Target, a plastocyanin/azurin family copper-binding protein from Rhodobacterales: MEPEYLMVQPGDTVKFIAADPGHNAATIAGMIPGDGRKFVGKINEEIEVILTDAGIWGIKCSPHYTMGMVMLIQVGDTPANEADLPDNLPDAARQRMLDILERRDAES

Starting design, a 75-residue minibinder: NYITGLYEADEDTFDDEIKYAYVELKKGDNLYVRLFDKDMKELKAIKGKLVYFSREIGSLAFEDKDGDQRFLYKQ

The two are predicted to dock like this:
Amino acid sequence: MEPEYLMVQPGDTVKFIAADPGHNAATIAGMIPGDGRKFVGKINEEIEVILTDAGIWGIKCSPHYTMGMVMLIQVGDTPANEADLPDNLPDAARQRMLDILERRDAES
Amino acid sequence: NYITGLYEADEDTFDDEIKYAYVELKKGDNLYVRLFDKDMKELKAIKGKLVYFSREIGSLAFEDKDGDQRFLYKQ
Repeated sequence: MEPEYLMVQPGDTVKFIAADPGHNAATIAGMIPGDGRKFVGKINEEIEVILTDAGIWGIKCSPHYTMGMVMLIQVGDTPANEADLPDNLPDAARQRMLDILERRDAES
Repeated sequence: NYITGLYEADEDTFDDEIKYAYVELKKGDNLYVRLFDKDMKELKAIKGKLVYFSREIGSLAFEDKDGDQRFLYKQ
């Protein structure tokens, strides 16, 4: 998923573009801040969501989740860290998120 | 066929009590989906239409009667 780490502010709209067939965007259970609402886009559907709750949002491509097709969205000023990752992530998804955090830190 | 079988239910597109689904491919893209709890107790069955399947990934998506997509992962 591109970008793998996105920084926005509360109330910003995020658009998930269906550039290639066979993909969607959906929230990961346990990675929805506060009173945020989950969303599950249809495969091949372009969706726009308003992220009102500050915190770390985990996003998956549902059909490719177990392969680690995931991303992180930082809403507000608090960066994601390893403690934000729930225990029940598929192994590939957990490793991809750890790699995302490592790459983010290397780029600063 | 590779579609018929037992899958783990996606946590985000099924009620919390539903942990497994047994999928039967019927005529065309029509699926009969039996839903189970963590102890393999059958809770209900639903019909759906196949939307996506990858044998290599072990991933399946179907559309329920209300048009919502649900996701399953091969164990």

The site consists mostly of target loops, including A29, K38 to I43, and S62 to H64, together with K60 on a strand and helical Y65 to M67. The binder meets it with a loop at D10 to T13 and with the strands and turns between Y52 and Y73. All structures here, and every gain, loss or tie, are computed rather than measured. Replacements are always in the binder.

## Mutant 1: Y52Q and Q69W

This mutant is far inferior to the starting design by the score. Y52 normally lies against target I43 and P63, while Q69 touches target K42 and I43 and hydrogen-bonds to the I43 backbone. No reliable pose emerges, so lost aromatic packing and added bulk are both possible causes.

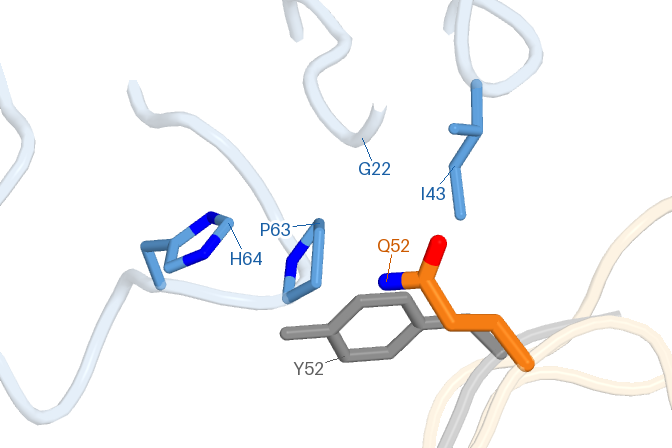
Y52Q near target I43, P63 and H64, with the old side chain gray, the new one orange and target residues blue. The close-ups each come from a single predicted structure, whose polar contacts are dashed; only those that persist from model to model count as bonds in the text.

## Mutant 2: I57L and F71D

By the score, the pair is far inferior. I57 rests on target M67, and F71 on target I43, S62 and P63. The mutant cannot be placed with confidence. A carboxylate plausibly suits the nonpolar surroundings of F71 poorly, though the reshaped side chain at 57 may also matter.

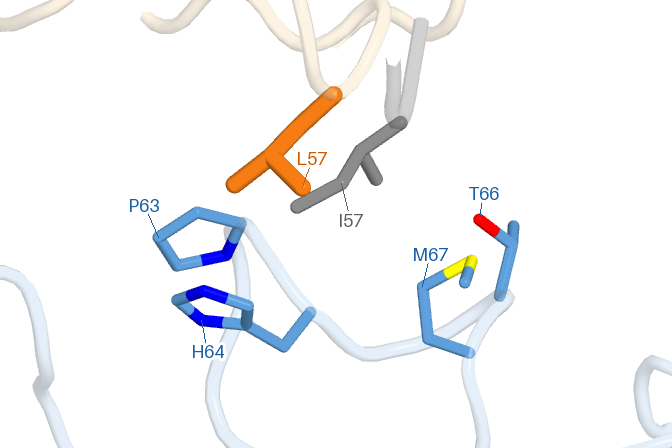
I57L beside target P63, H64, T66 and M67.

## Mutant 3: E11I and Q69M

The result is inferior by the score. Both new side chains keep their packing, but I11 gives up a hydrogen bond to target N88, and M69 the one to the target I43 backbone. Binder G67 also loses its backbone bond to target K42. These losses seem to outweigh new contacts from binder V51 to target I43 and a salt bridge from binder E63 to target K42.

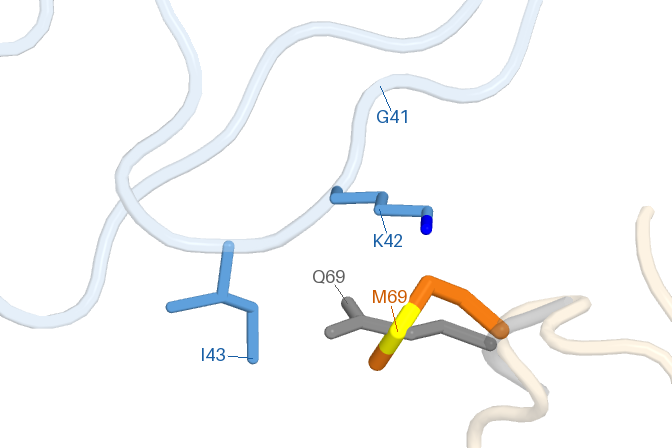
Q69M with target G41, K42 and I43.

## Mutant 4: D12R and Q69F

These replacements are far inferior by the score, and leave the pose uncertain. D12 bonds to target A29 and K38 and forms a salt bridge with target K60. Arginine could be repelled by those lysines, while phenylalanine cannot supply the side-chain hydrogen bond at 69.

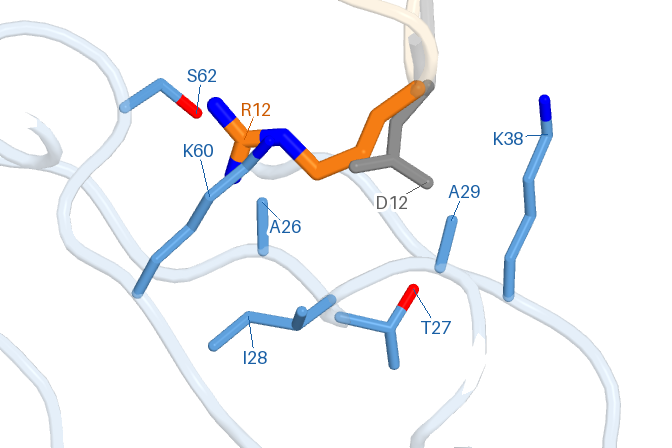
D12R, laid onto the earlier design's pose, near target A29, K38 and K60.

## Mutant 5: D12E and K41N

Far superior by the score, this mutant becomes the best design so far. E12 keeps the bonds to target A29 and K38 and loses the K60 salt bridge, but now packs against target T27 and K38 and hydrogen-bonds to T27. Its extra methylene may give a better fit along this loop. Binder position 41 has no stable contact before or after, although an indirect contribution remains possible. Both replacements are carried forward.

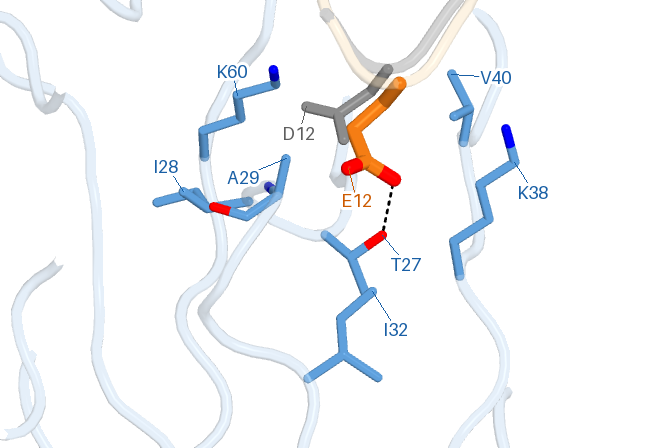
D12E among target T27, A29, K38 and K60.

## Mutant 6: G67Q and Q69T

The score rates this mutant inferior to the best design so far. Q67 preserves the backbone bond to target K42, but T69 only grazes K42 and loses target I43. Threonine is probably too short here, and a new contact between E12 and target I28 does not compensate.

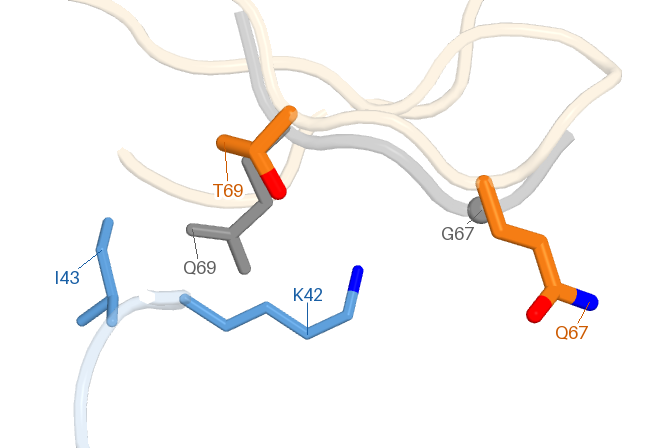
Q69T and G67Q beside target K42 and I43.

## Mutant 7: I57T and A61N

This combination proves far inferior by the score. In the best design so far, I57 lies against target H64 and M67, and A61 just brushes target I43. Both replacements put polar groups near nonpolar surface, which may explain why no dependable pose is found.

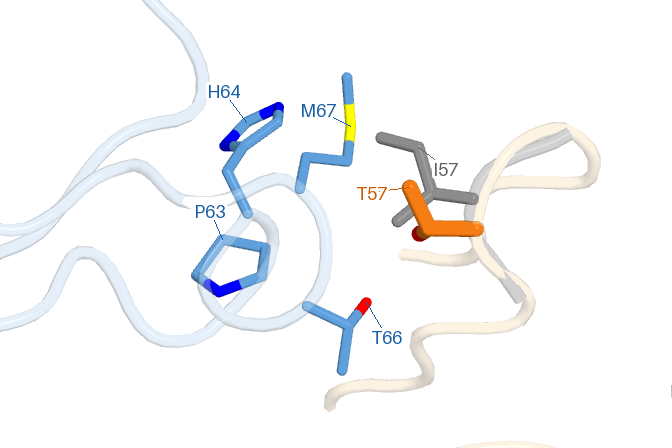
I57T near target H64 and M67.

## Mutant 8: Q69L and F71Y

The mutant is far inferior by the score and has no trustworthy pose. Leucine lacks the amide that bonds to the target I43 backbone. Tyrosine adds a hydroxyl that may not fit among target I43, S62 and P63. Either could be responsible.

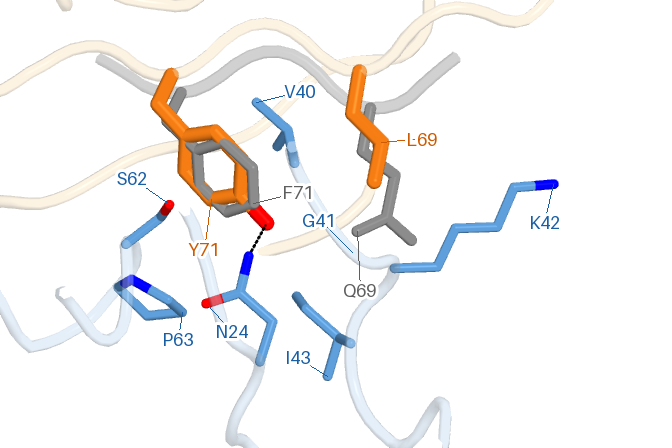
F71Y and Q69L near target K42, I43, S62 and P63.

## Mutant 9: E11Q and I57H

By the score, this one is far inferior. Yet Q11 still meets target A29 and N88, H57 still meets target H64 and M67, and binder Y73 adds packing on target S62. The contacts do not explain the drop.

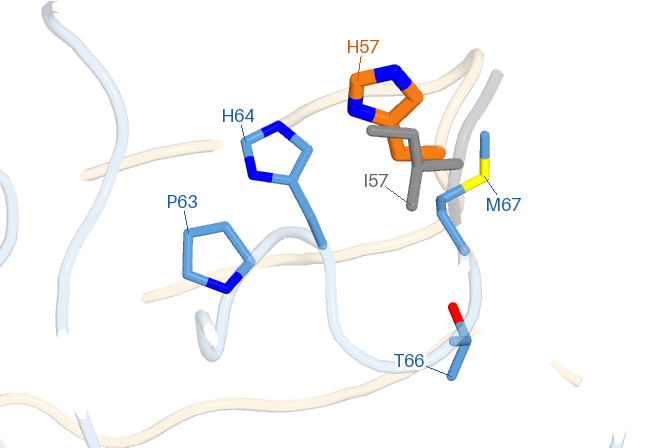
I57H beside target H64 and M67.

## Mutant 10: Q69I and Y73I

The two isoleucines are far inferior by the score, with no settled pose. Y73 hydrogen-bonds to the target S62 backbone and lies against target Y65 and T66. Isoleucine can reproduce neither that bond nor the one from Q69, which may account for the result.

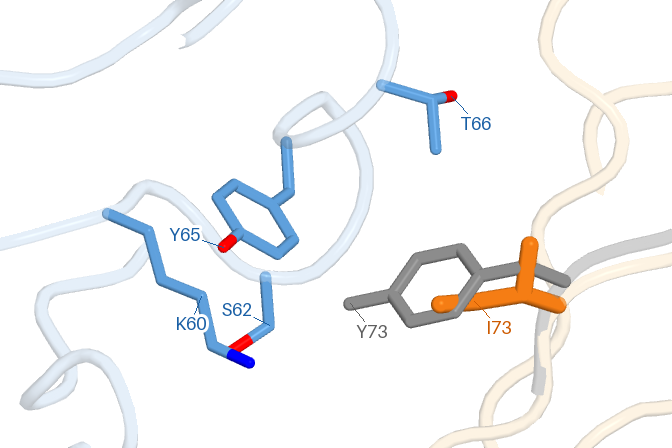
Y73I near target S62, Y65 and T66.

## Mutant 11: T13S and Q69H

This mutant is superior by the score and becomes the best design so far, so both replacements stay. H69 retains the packing on target K42 and I43 and the bond to the I43 backbone, plausibly through a ring NH. S13 has only a faint contact with target V40, where T13 packed. Meanwhile binder F71 reaches V40, and binder V51 reaches target I43. Better packing nearby may explain the gain, but neither replacement is tested alone.

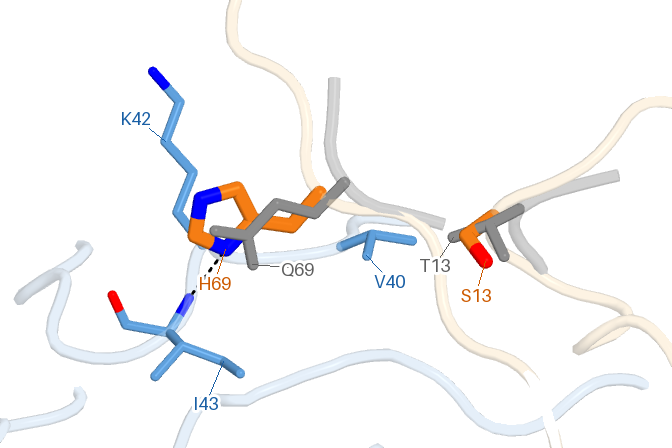
Q69H and T13S with target V40, K42 and I43.

## Mutant 12: S13V and Y52R

Here the outcome is far inferior by the score. V13 packs against target V40, but binder F71 loses that contact. R52 keeps target I43 while losing the tyrosine's packing on target P63 and its hydrogen bond to target H64. A flexible, charged chain is probably a poor substitute for the ring.

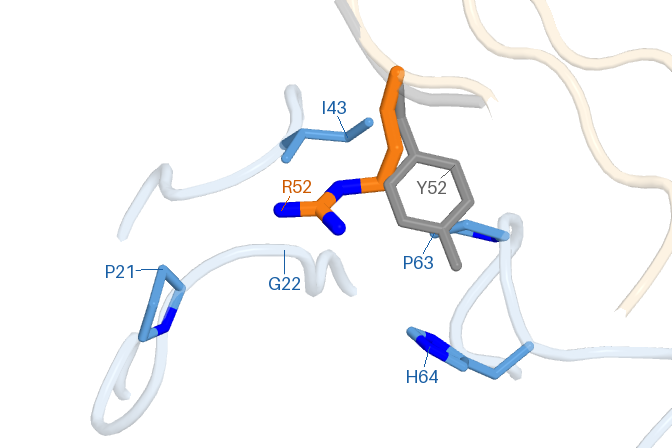
Y52R near target I43, P63 and H64.

## Mutant 13: E11L and D66N

The score is about level with that of the best design so far, which is retained. L11 stays on target A29 without the bond to target N88, and position 66 makes no lasting contact in either form. The N88 bond appears dispensable, which hints that Q69M was the costlier replacement in mutant 3.

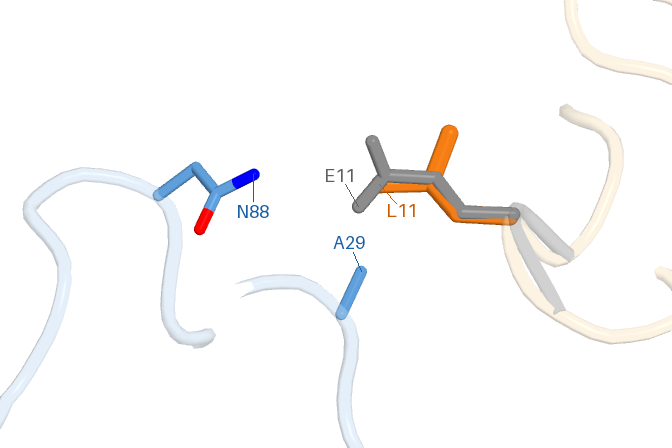
E11L beside target A29 and N88.

## Mutant 14: E11N and E12I

This pair is roughly equivalent by the score and is not kept. N11 only skims target A29, K60 and N88. I12 loses target T27 and the hydrogen bond to A29, but keeps the backbone bond to target K38 and packs against A29, K38 and V40. Binder S13 also settles against target V40. Nonpolar contact can apparently stand in for the glutamate's polar bonds.

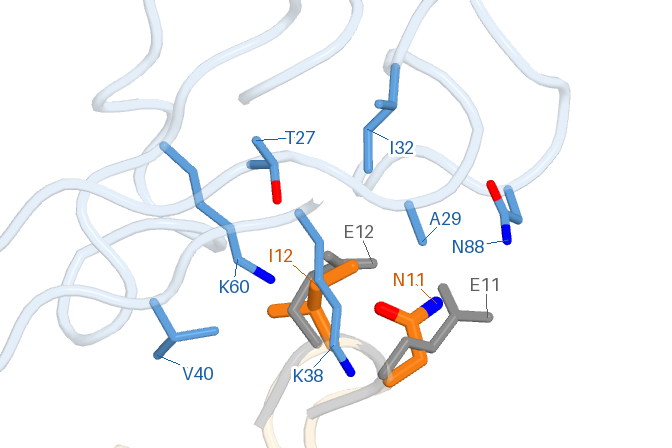
E12I and E11N near target T27, A29, K38, V40 and N88.

## Mutant 15: Y7W and E11L

By the score little changes, and the best design so far stands. Neither residue at 7 holds a target contact, and L11 again keeps target A29 while dropping N88. Binder Y73 gains packing on target S62 as binder V51 loses target I43. Position 11 again looks tolerant.

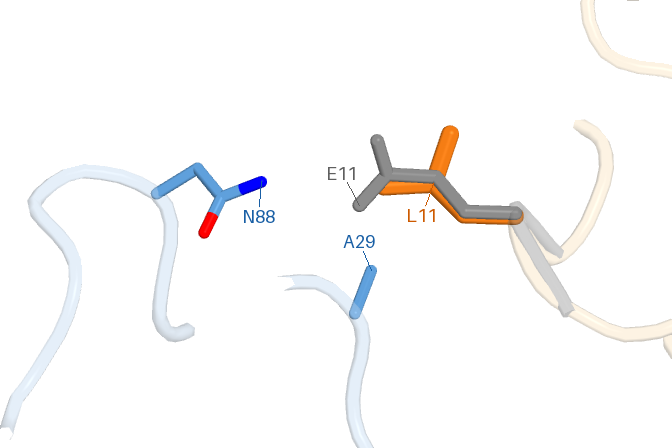
E11L with target A29 and N88.

## Mutant 16: H69K and Y73R

The two basic residues are far inferior by the score, and the pose is unresolved. They replace rings that pack and bond to the backbone at target I43 and S62. Added flexibility could hurt, as could positive charge near target K42 and K60.

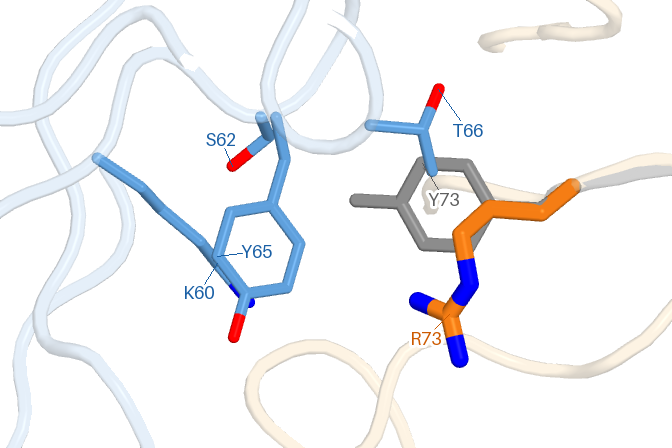
Y73R, laid onto the earlier design's pose, near target K60, S62, Y65 and T66.

## Mutant 17: S59T and F71S

This mutant comes out far inferior by the score. T59 preserves the packing and hydrogen bond at target P63. F71 touches target N24, V40, I43, S62 and P63, whereas S71 reaches only S62. Binder Y52 also loses target I43, and G67 its bond to target K42. New contacts from E12 to target K60 and Y52 to target G22 do not make up for this. Removing the central ring is the likelier cause.

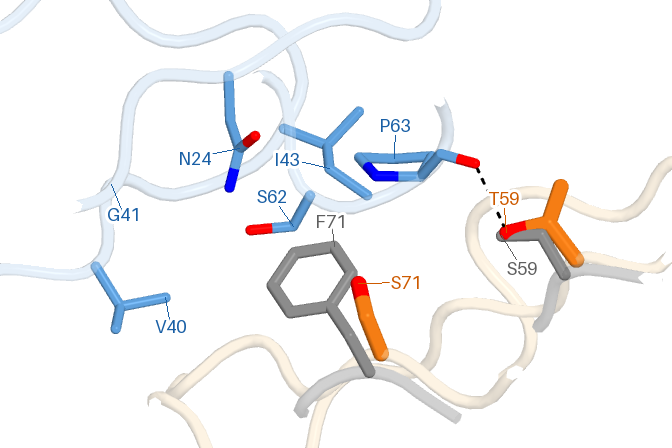
F71S and S59T among target N24, V40, I43, S62 and P63.

## The final design and what the target wants

The best design overall is mutant 11, carrying D12E, T13S, K41N and Q69H. It is far superior to the start by the score, and its interface is confidently predicted.

Final sequence: NYITGLYEADEESFDDEIKYAYVELKKGDNLYVRLFDKDMNELKAIKGKLVYFSREIGSLAFEDKDGDHRFLYKQ

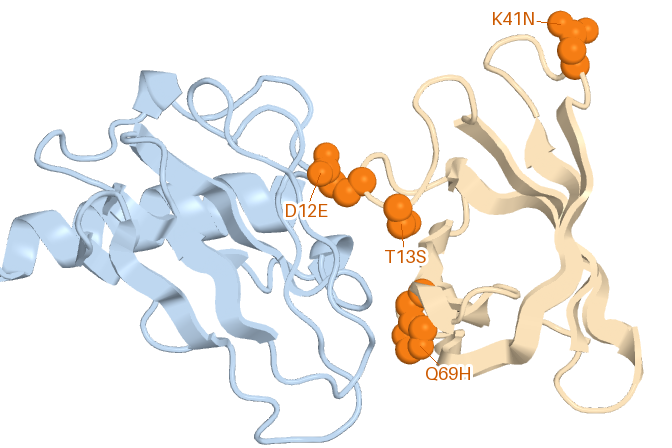
The whole final complex, with the target pale blue, the binder pale orange and side chains that differ from the start as orange spheres.

The predictions favor an aromatic core: binder F71 and Y52 against target I43 and P63, and Y73 against target Y65 and T66, with I57 covering target M67. Every mutant altering one of these four is far inferior, although each carries a second replacement.

Around that core, the favored design hydrogen-bonds to the target backbone, from S59 to P63, G67 to K42, H69 to I43 and Y73 to S62. Position 69 does best with histidine or glutamine, which both pack and donate a bond. In the binder loop, D10 pairs with target K60, position 12 suits glutamate or isoleucine along target A29 and K38, and a small serine at 13 accompanies the best result. Position 11 accepts varied side chains.

The predictions argue against removing the core rings, placing polar residues at 57, using purely nonpolar or short side chains at 69, and adding positive charge near the target's lysines.